Biochemist: We start with a nanobody designed against the CRISPR-associated endoribonuclease Cas2.

The target sequence is: MYVLIVYDVEEKRVAKVNKFLKTYLNWVQNSVFEGELTEAQLNRIVLWFKGHLDLECDSVLIYTASSEKWLSKRVIGVEKNSTDNIL

The starting nanobody is: EVQLVESGGGLVQAGGSLRLSCAASGFTSSSLYEGWYRQAPGKQRVVVASIFIFGGTEYPDSVKGRFTISRDNAKNTVYLQMNSLKPEDTAVYYCAKIFADRPGEDHWGQGTQVTVSS

Co-folded model of the target and the binder:
């Protein structure tokens, strides 16, 4: 599946998140990564976020696309700049 | 305010081709995601093509091999090439974009009608 990850985390955690995501995905710009993942890889990334982020102040936005499904939106932590997405 | 404008729709015979365009105006942030969706009468809006910033693309099986999404970043325009059109492709086609400065917001065009006659 193809994945787009956008994050907004506290500065003390920015470098760690960047280094972690580079092992799975391509850096696009700032706090934006994209690339092809298996479902197992995406699940590992989500678990890593839940274990290493402060869910009270950090925000991760995950979009996924597959041949069988709509573009799915997933939020971990605080949802910033929220709208209802029907993609 | 961002506006997305679709064009290139129309009436075409089965087996024919159309090329849809979607131009963005009034907004200069880079696109993280661009997609084409369609809605047939009485049906839900469904995805037919998606493209990401590194050029990764996704298509449902119903259009795979027939439809191709592409973009021209210099013109801020995304395209949908539709080949081997079938009557079941008849729908209103919409473009959608996600921009880098507000990645939680999705933006939609007003739609363009595509009608495929047998």
């Amino acid at each position: 599946m193809y994945v787009l990850i956008v994050y907004d985390v506290e500065e003390k955690r920015v470098a760690k998140v960047n280094k972690f995501l580079k092992t799975y995905l391509n850096w696009v710009q700032n706090s934006v990564f994209e690339g092809e993942l298996t479902e197992a890889q995406l699940n590992r990334i989500v678990l890593w976020f839940k274990g290493h982020l402060d869910l009270e102040c950090d925000s991760v936005l995950i979009y996924t696309a597959s041949s069988e499904k709509w573009l799915s939106k997933r939020v971990i932590g605080v949802e910033k700049n929220s709208t209802d997405n029907i993609l | 305010e961002v506006q997305l404008v679709e064009s290139g729709g129309g009436l075409v015979q089965a087996g024919g081709s159309l090329r849809l365009s979607c131009a963005a105006s009034g907004f200069t942030s880079s696109s993280l995601y661009e997609g084409w969706y369609r809605q047939a009468p009485g049906k839900q809006r469904v995805v037919v093509a998606s493209i990401f910033i590194f050029g990764g693309t996704e298509y449902p099986d119903s259009v795979k091999g027939r439809f191709t999404i592409s973009r021209d970043n210099a013109k801020n325009t995304v395209y949908l090439q539709m080949n081997s059109l079938k009557p079941e492709d008849t729908a209103v086609y919409y473009c959608a974009k996600i921009f880098a400065d507000r990645p939680g917001e999705d933006h939609w065009g007003q739609g363009t009608q595509v009608t495929v006659s047998s």

Numbering runs sequentially along each chain, not by an antibody scheme. How does the nanobody sit?

Structural biologist: Every structure and binding effect here is a computational prediction rather than a measurement. In CDR2, Phe52 rests against target Tyr2, Leu4, Ala65 and Leu71, while Ile53 and Phe54 cover target Val28 and make backbone hydrogen bonds to Glu34. In CDR1, Ser30, Leu32 and Tyr33 meet target Gln29, Leu4 and Leu71, respectively. In CDR3, Pro103 and Gly104 make backbone hydrogen bonds to target Tyr63 and Lys73.

Biochemist: With that as the baseline, what does p.Leu32Phe/p.Gly55Ala do to the nanobody?

Structural biologist: Predicted binding is weaker. Leu32 lies against target Leu4, while Gly55 has no consistent partner. The new design cannot be placed reliably, so neither substitution can be singled out.

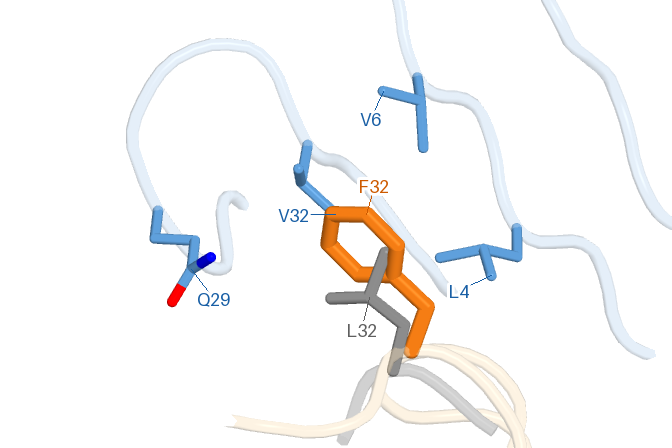
p.Leu32Phe overlaid on the baseline pose near target Leu4 and Val32, with the old side chain gray, the new one orange and target residues blue. Throughout, dashed lines are the polar contacts of just the one model drawn; the text goes by what most predictions agree on, which may be fewer bonds.

Biochemist: What about p.Asp106Glu in CDR3?

Structural biologist: Predicted binding is about the same. Asp106 only grazes target Asp84, Asn85 and Ile86. The longer glutamate keeps the charge and reaches target Tyr63, and binder Ala100 gains a backbone hydrogen bond to target Gln29. These contacts bring no clear benefit, so aspartate stays.

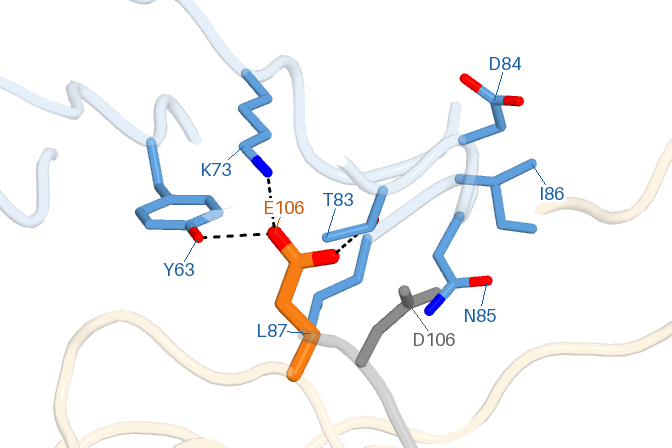
p.Asp106Glu with target Tyr63, Asp84, Asn85 and Ile86.

Biochemist: And p.Phe54Leu in CDR2?

Structural biologist: This design is predicted to bind far better and becomes the baseline. Phenylalanine contacts Asn26, Val28 and Glu34 on the target's strands. Leucine keeps the Val28 and Glu34 contacts, including the backbone hydrogen bond. It adds no partner, so the contacts don't explain the gain; perhaps a smaller, more flexible hydrophobic group fits more easily.

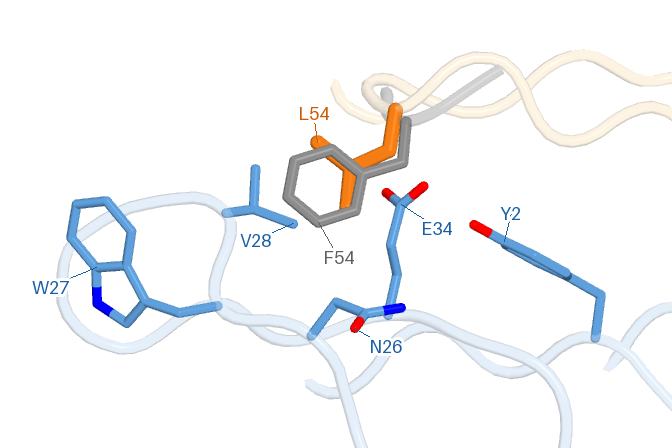
p.Phe54Leu beside target Asn26, Val28 and Glu34.

Biochemist: How does p.Glu58Arg compare with that?

Structural biologist: It leaves predicted binding essentially unchanged. Glu58, in CDR2, touches target Tyr2 and sits near the similarly charged Glu36. Arginine keeps the Tyr2 contact, adds target Trp70 and forms a salt bridge with Glu36. The cost of shedding water from those charges may offset their attraction. The baseline stands.

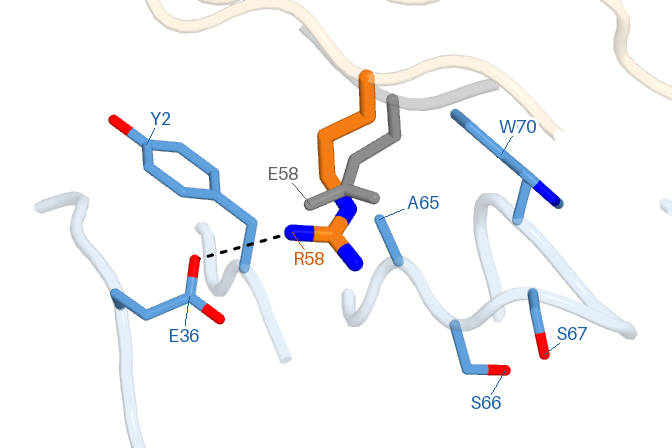
p.Glu58Arg among target Tyr2, Glu36 and Trp70.

Biochemist: What happens with p.Tyr33Ala in CDR1?

Structural biologist: Predicted binding is much weaker. The tyrosine leans on target Leu71, whereas alanine's methyl group scarcely reaches Leu4, Trp70 or Leu71. Removing the ring probably leaves this hydrophobic patch poorly covered.

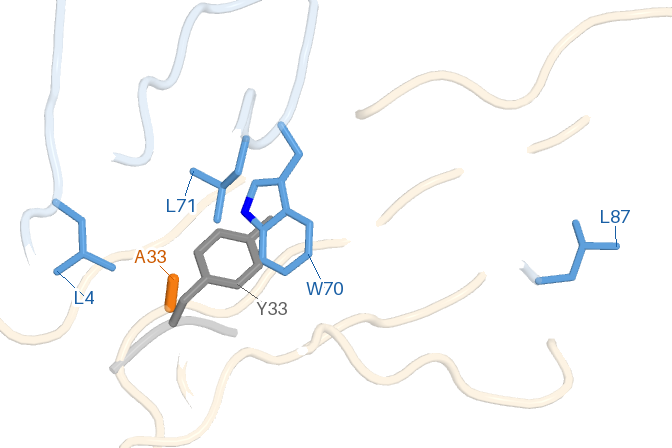
p.Tyr33Ala facing target Leu4, Trp70 and Leu71.

Biochemist: How does p.Asp106Tyr fare?

Structural biologist: It is predicted to bind far worse. In this baseline, Asp106 hydrogen-bonds to target Thr83 and lies against Leu87. The tyrosine design has no dependable pose, so I can only suggest that added bulk or lost charge unsettles CDR3.

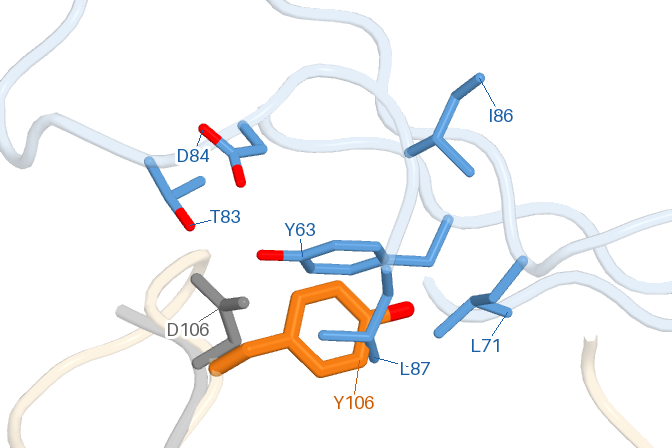
p.Asp106Tyr overlaid on the baseline pose near target Thr83 and Leu87.

Biochemist: And p.Phe52Val in CDR2?

Structural biologist: That is predicted to diminish binding sharply. Phe52 spans target Tyr2, Leu4, Ala65 and Leu71, a broad nonpolar surface suited to an aromatic ring. Valine is also hydrophobic but probably too short to bridge it, although this design's placement is uncertain.

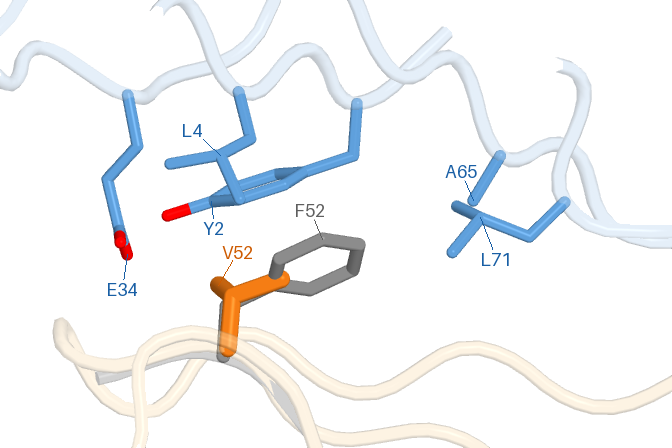
p.Phe52Val overlaid on the baseline pose among target Tyr2, Leu4, Ala65 and Leu71.

Biochemist: What does p.Glu58Tyr give?

Structural biologist: There is no appreciable change in predicted binding. Glutamate sits by target Tyr2 and Glu36; tyrosine instead lies along the target loop at Ser66 and Ser67, hydrogen-bonding to their backbone. With acidic, basic and aromatic residues faring alike, position 58 seems tolerant. Glutamate stays.

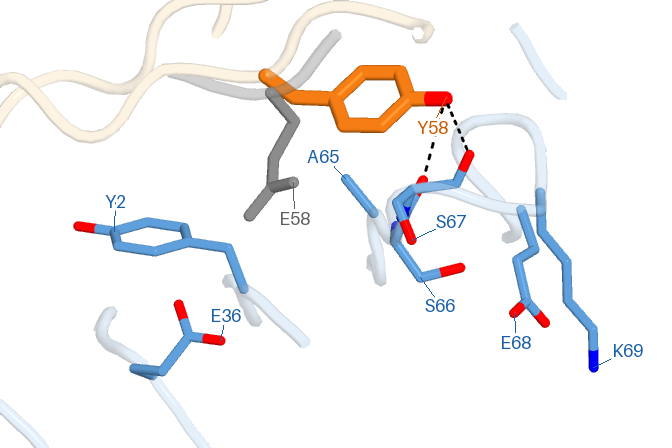
p.Glu58Tyr with target Glu36, Ser66 and Ser67.

Biochemist: What about p.Leu32Ile in CDR1?

Structural biologist: The design is predicted to bind worse. Leu32 contacts target Val32 in this baseline, while isoleucine contacts target Leu4 instead. The two are equal in size, but isoleucine branches closer to the backbone, so shape may matter against these strands.

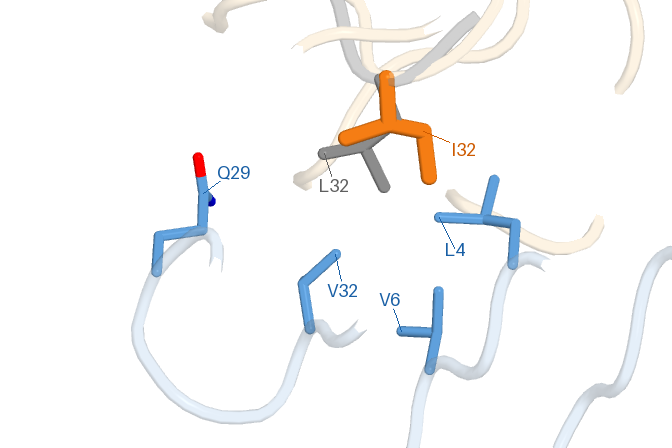
p.Leu32Ile near target Leu4 and Val32.

Biochemist: How does p.Leu54Lys/p.Gly56Thr turn out?

Structural biologist: Predicted binding is far weaker. In the baseline's CDR2, Leu54 covers target Val28 and Glu34, and Gly56 just brushes target Tyr2. No trustworthy arrangement emerges for the pair. A charge beside Val28 could be costly, as could losing glycine's flexibility, but this design cannot separate them.

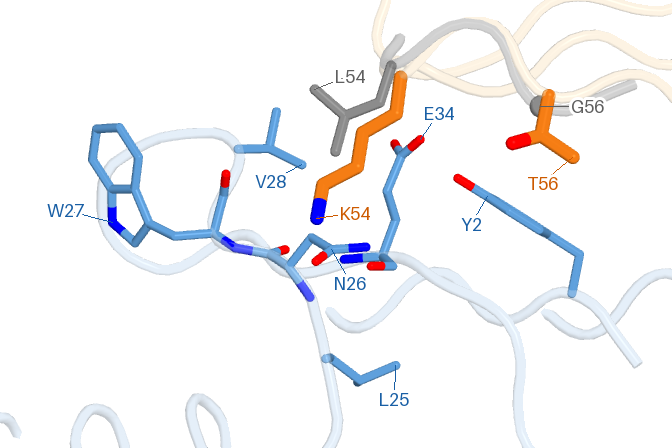
p.Leu54Lys/p.Gly56Thr overlaid on the baseline pose near target Tyr2, Val28 and Glu34.

Biochemist: And p.Ser30Asp/p.Leu54Lys?

Structural biologist: That pair is predicted to bind much worse. It puts charges where Ser30 hydrogen-bonds to target Gln29 and where Leu54 meets target Val28 and Glu34. The new contacts are unresolved. Lysine is common to both pairs, which casts suspicion on it without clearing its partners.

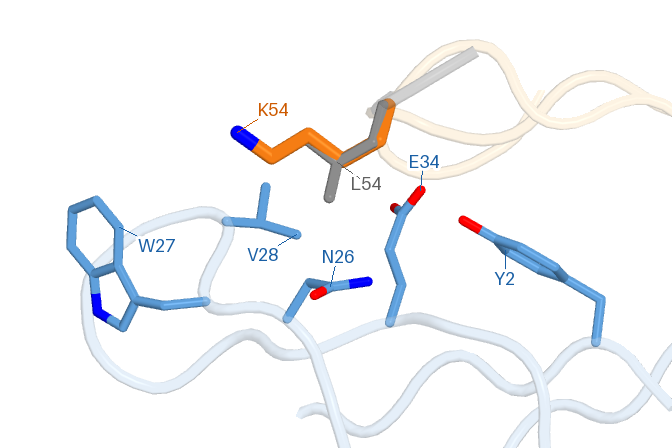
p.Leu54Lys overlaid on the baseline pose beside target Asn26, Val28 and Glu34.

Biochemist: What comes of p.Tyr33Phe/p.Ile53Tyr?

Structural biologist: Together they are predicted to boost binding, and both enter the baseline. Phe33 keeps the contact with target Leu71 without the hydroxyl. Tyr53, like isoleucine, rests on target Val28 and makes a backbone hydrogen bond to Glu34. Neighbouring binder Leu54 now also reaches target Asn26. CDR2 may settle more snugly, but neither substitution can take the credit alone.

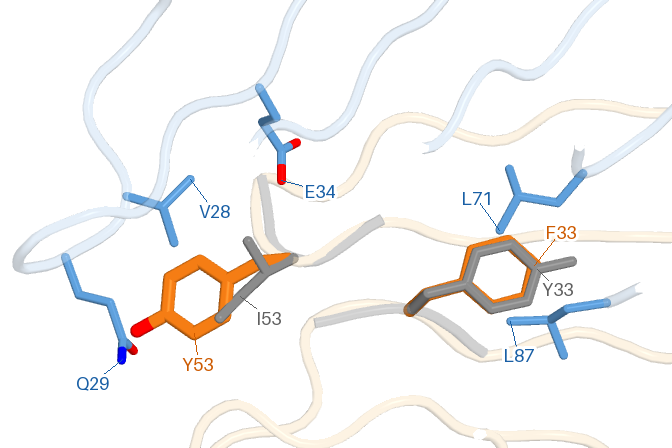
p.Tyr33Phe/p.Ile53Tyr with target Val28, Glu34 and Leu71.

Biochemist: From there, what does p.Asp106Arg do?

Structural biologist: Predicted binding becomes much weaker. Asp106 only skims target Asn85 and Ile86 here, and the arginine design cannot be positioned with confidence. Such light contacts don't account for the loss; the reversed charge or greater length might disturb CDR3's shape.

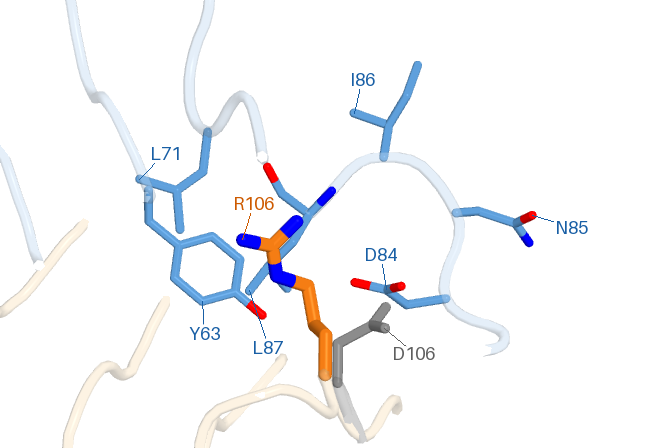
p.Asp106Arg overlaid on the baseline pose near target Asn85 and Ile86.

Biochemist: How about p.Ser50Leu in CDR2?

Structural biologist: It is predicted to diminish binding. Ser50 has no persistent target contact, and leucine makes only glancing ones with target Ala65 and Trp70. Meanwhile, binder Phe52 loses its contact with target Leu71, suggesting that the added bulk displaces a useful neighbour.

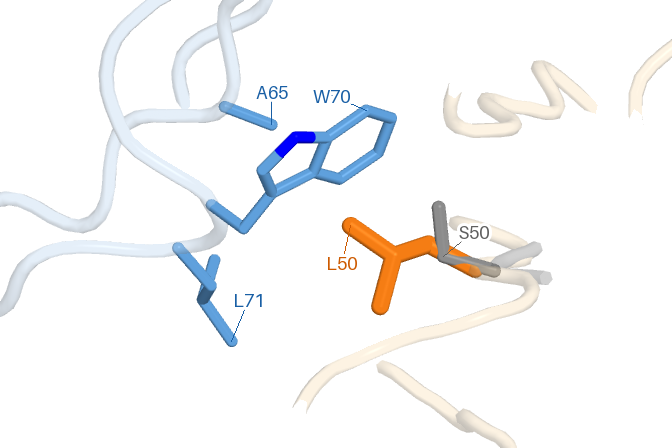
p.Ser50Leu facing target Ala65, Trp70 and Leu71.

Biochemist: And p.Tyr53Ile/p.Asp106Phe?

Structural biologist: This design is predicted to bind worse. Going back to Ile53 preserves the contacts with target Val28 and Glu34. Phe106 trades aspartate's faint contacts for packing against target Leu71 and Leu87. The contacts don't explain the decline, which could come from either substitution or both.

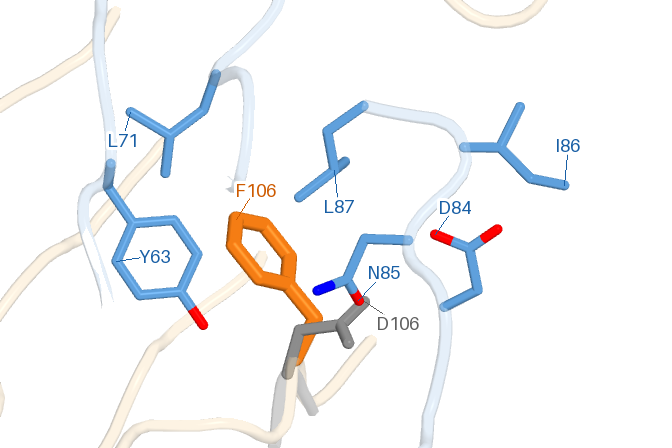
p.Asp106Phe near target Leu71, Ile86 and Leu87.

Biochemist: What is the result for p.Phe33Val/p.Ile98Tyr?

Structural biologist: Predicted binding is far weaker. Val33 touches target Trp70 instead of Leu71. In CDR3, Ile98 rests on target Tyr63; tyrosine there adds a hydrogen bond to it and reaches Trp70 and Leu71. However, binder Pro103 loses its packing against target Val6 and Leu61 and its backbone hydrogen bond to Tyr63. That disruption and the missing ring at position 33 plausibly outweigh the additions.

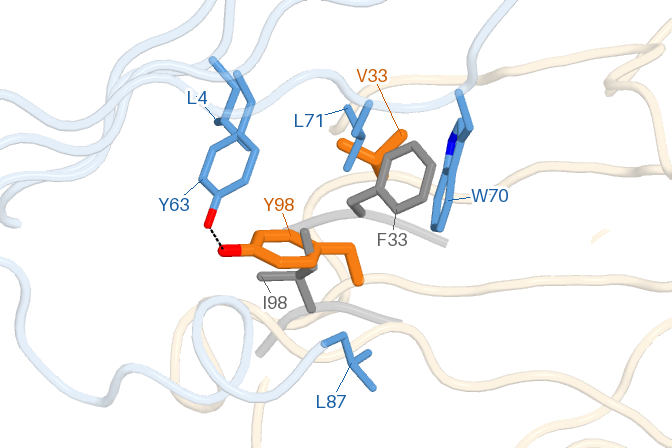
p.Phe33Val/p.Ile98Tyr among target Tyr63, Trp70 and Leu71.

Biochemist: What happens with p.Gly56Trp in CDR2?

Structural biologist: Predicted binding is stronger, and this becomes the baseline. Glycine has no stable partner, whereas tryptophan lies against target Tyr2 and Glu36. Binder Glu58 also no longer sits close to that target glutamate. Both broader surface coverage and reduced repulsion may contribute.

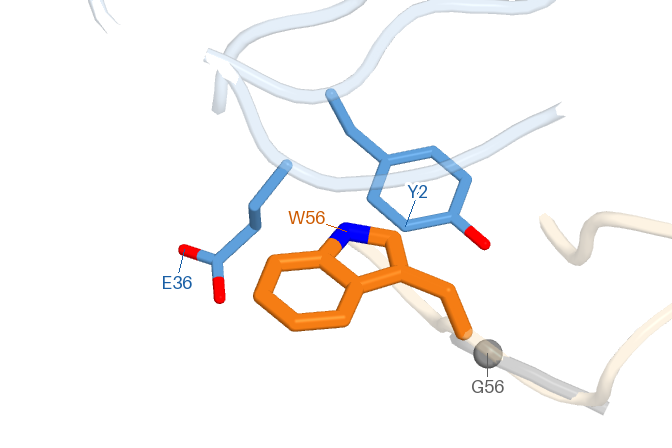
p.Gly56Trp beside target Tyr2 and Glu36.

Biochemist: And p.Ser30Leu in CDR1?

Structural biologist: It is predicted to bind about equally well. Serine's hydrogen bond to target Gln29 gives way to slight contact with Val28 and Gln29. That bond apparently contributes little, perhaps because water can replace it. Serine stays.

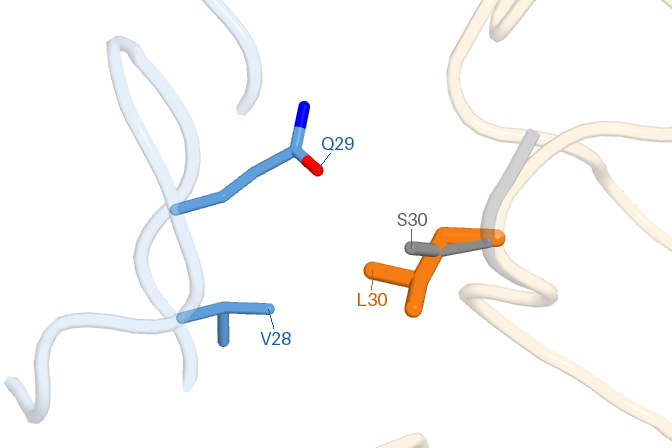
p.Ser30Leu near target Val28 and Gln29.

Biochemist: What does p.Leu54Lys do by itself?

Structural biologist: It is predicted to diminish binding. Lysine retains leucine's contacts with target Asn26, Val28 and Glu34, including the backbone hydrogen bond, and adds a hydrogen bond to the backbone of target Trp27. Partly burying its charge may cost more than that bond returns. The baseline has changed since the paired designs, so their larger losses still can't be apportioned.

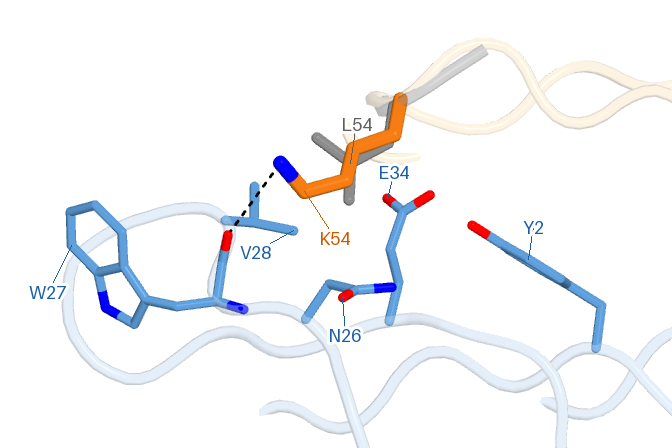
p.Leu54Lys with target Asn26, Trp27, Val28 and Glu34.

Biochemist: Which design ranks highest overall?

Structural biologist: The one carrying p.Tyr33Phe/p.Ile53Tyr/p.Phe54Leu/p.Gly56Trp. It is predicted to bind far better than the starting nanobody, with a confidently modelled interface.

Its sequence is: EVQLVESGGGLVQAGGSLRLSCAASGFTSSSLFEGWYRQAPGKQRVVVASIFYLGWTEYPDSVKGRFTISRDNAKNTVYLQMNSLKPEDTAVYYCAKIFADRPGEDHWGQGTQVTVSS

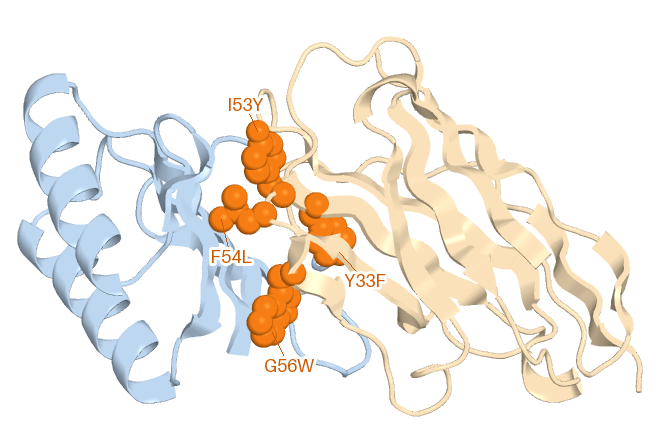
The whole final complex, with the target pale blue, the binder pale orange and side chains that differ from the start as orange spheres.

Biochemist: So what does this target want from a binder?

Structural biologist: The predictions favor well-fitted hydrophobic side chains, supported by backbone hydrogen bonds to the target's strands. Aromatic rings at binder positions 33 and 52 cover the patch around target Leu71, and binder Leu32 meets target Leu4 and Val32. Over target Val28 and Glu34, they favor leucine at 54, alongside Tyr53, whose benefit appears only together with Phe33. Tryptophan at 56 extends coverage to target Tyr2 and Glu36.

In CDR3, they favor keeping Ile98 against target Tyr63, Pro103 against target Val6 and Leu61, and an acidic residue at 106. The binder's framework residues Tyr37 and Trp108 also cover target Ile86 and Leu87, though no substitution tests them. Binder positions 30 and 58 appear tolerant.

The predictions argue against shrinking the rings at 33 or 52, and against isoleucine at 32, leucine at 50, lysine at 54 or large side chains at 106. An extra hydrogen bond or salt bridge does not by itself mean stronger predicted binding; preserving the hydrophobic fit appears to matter more.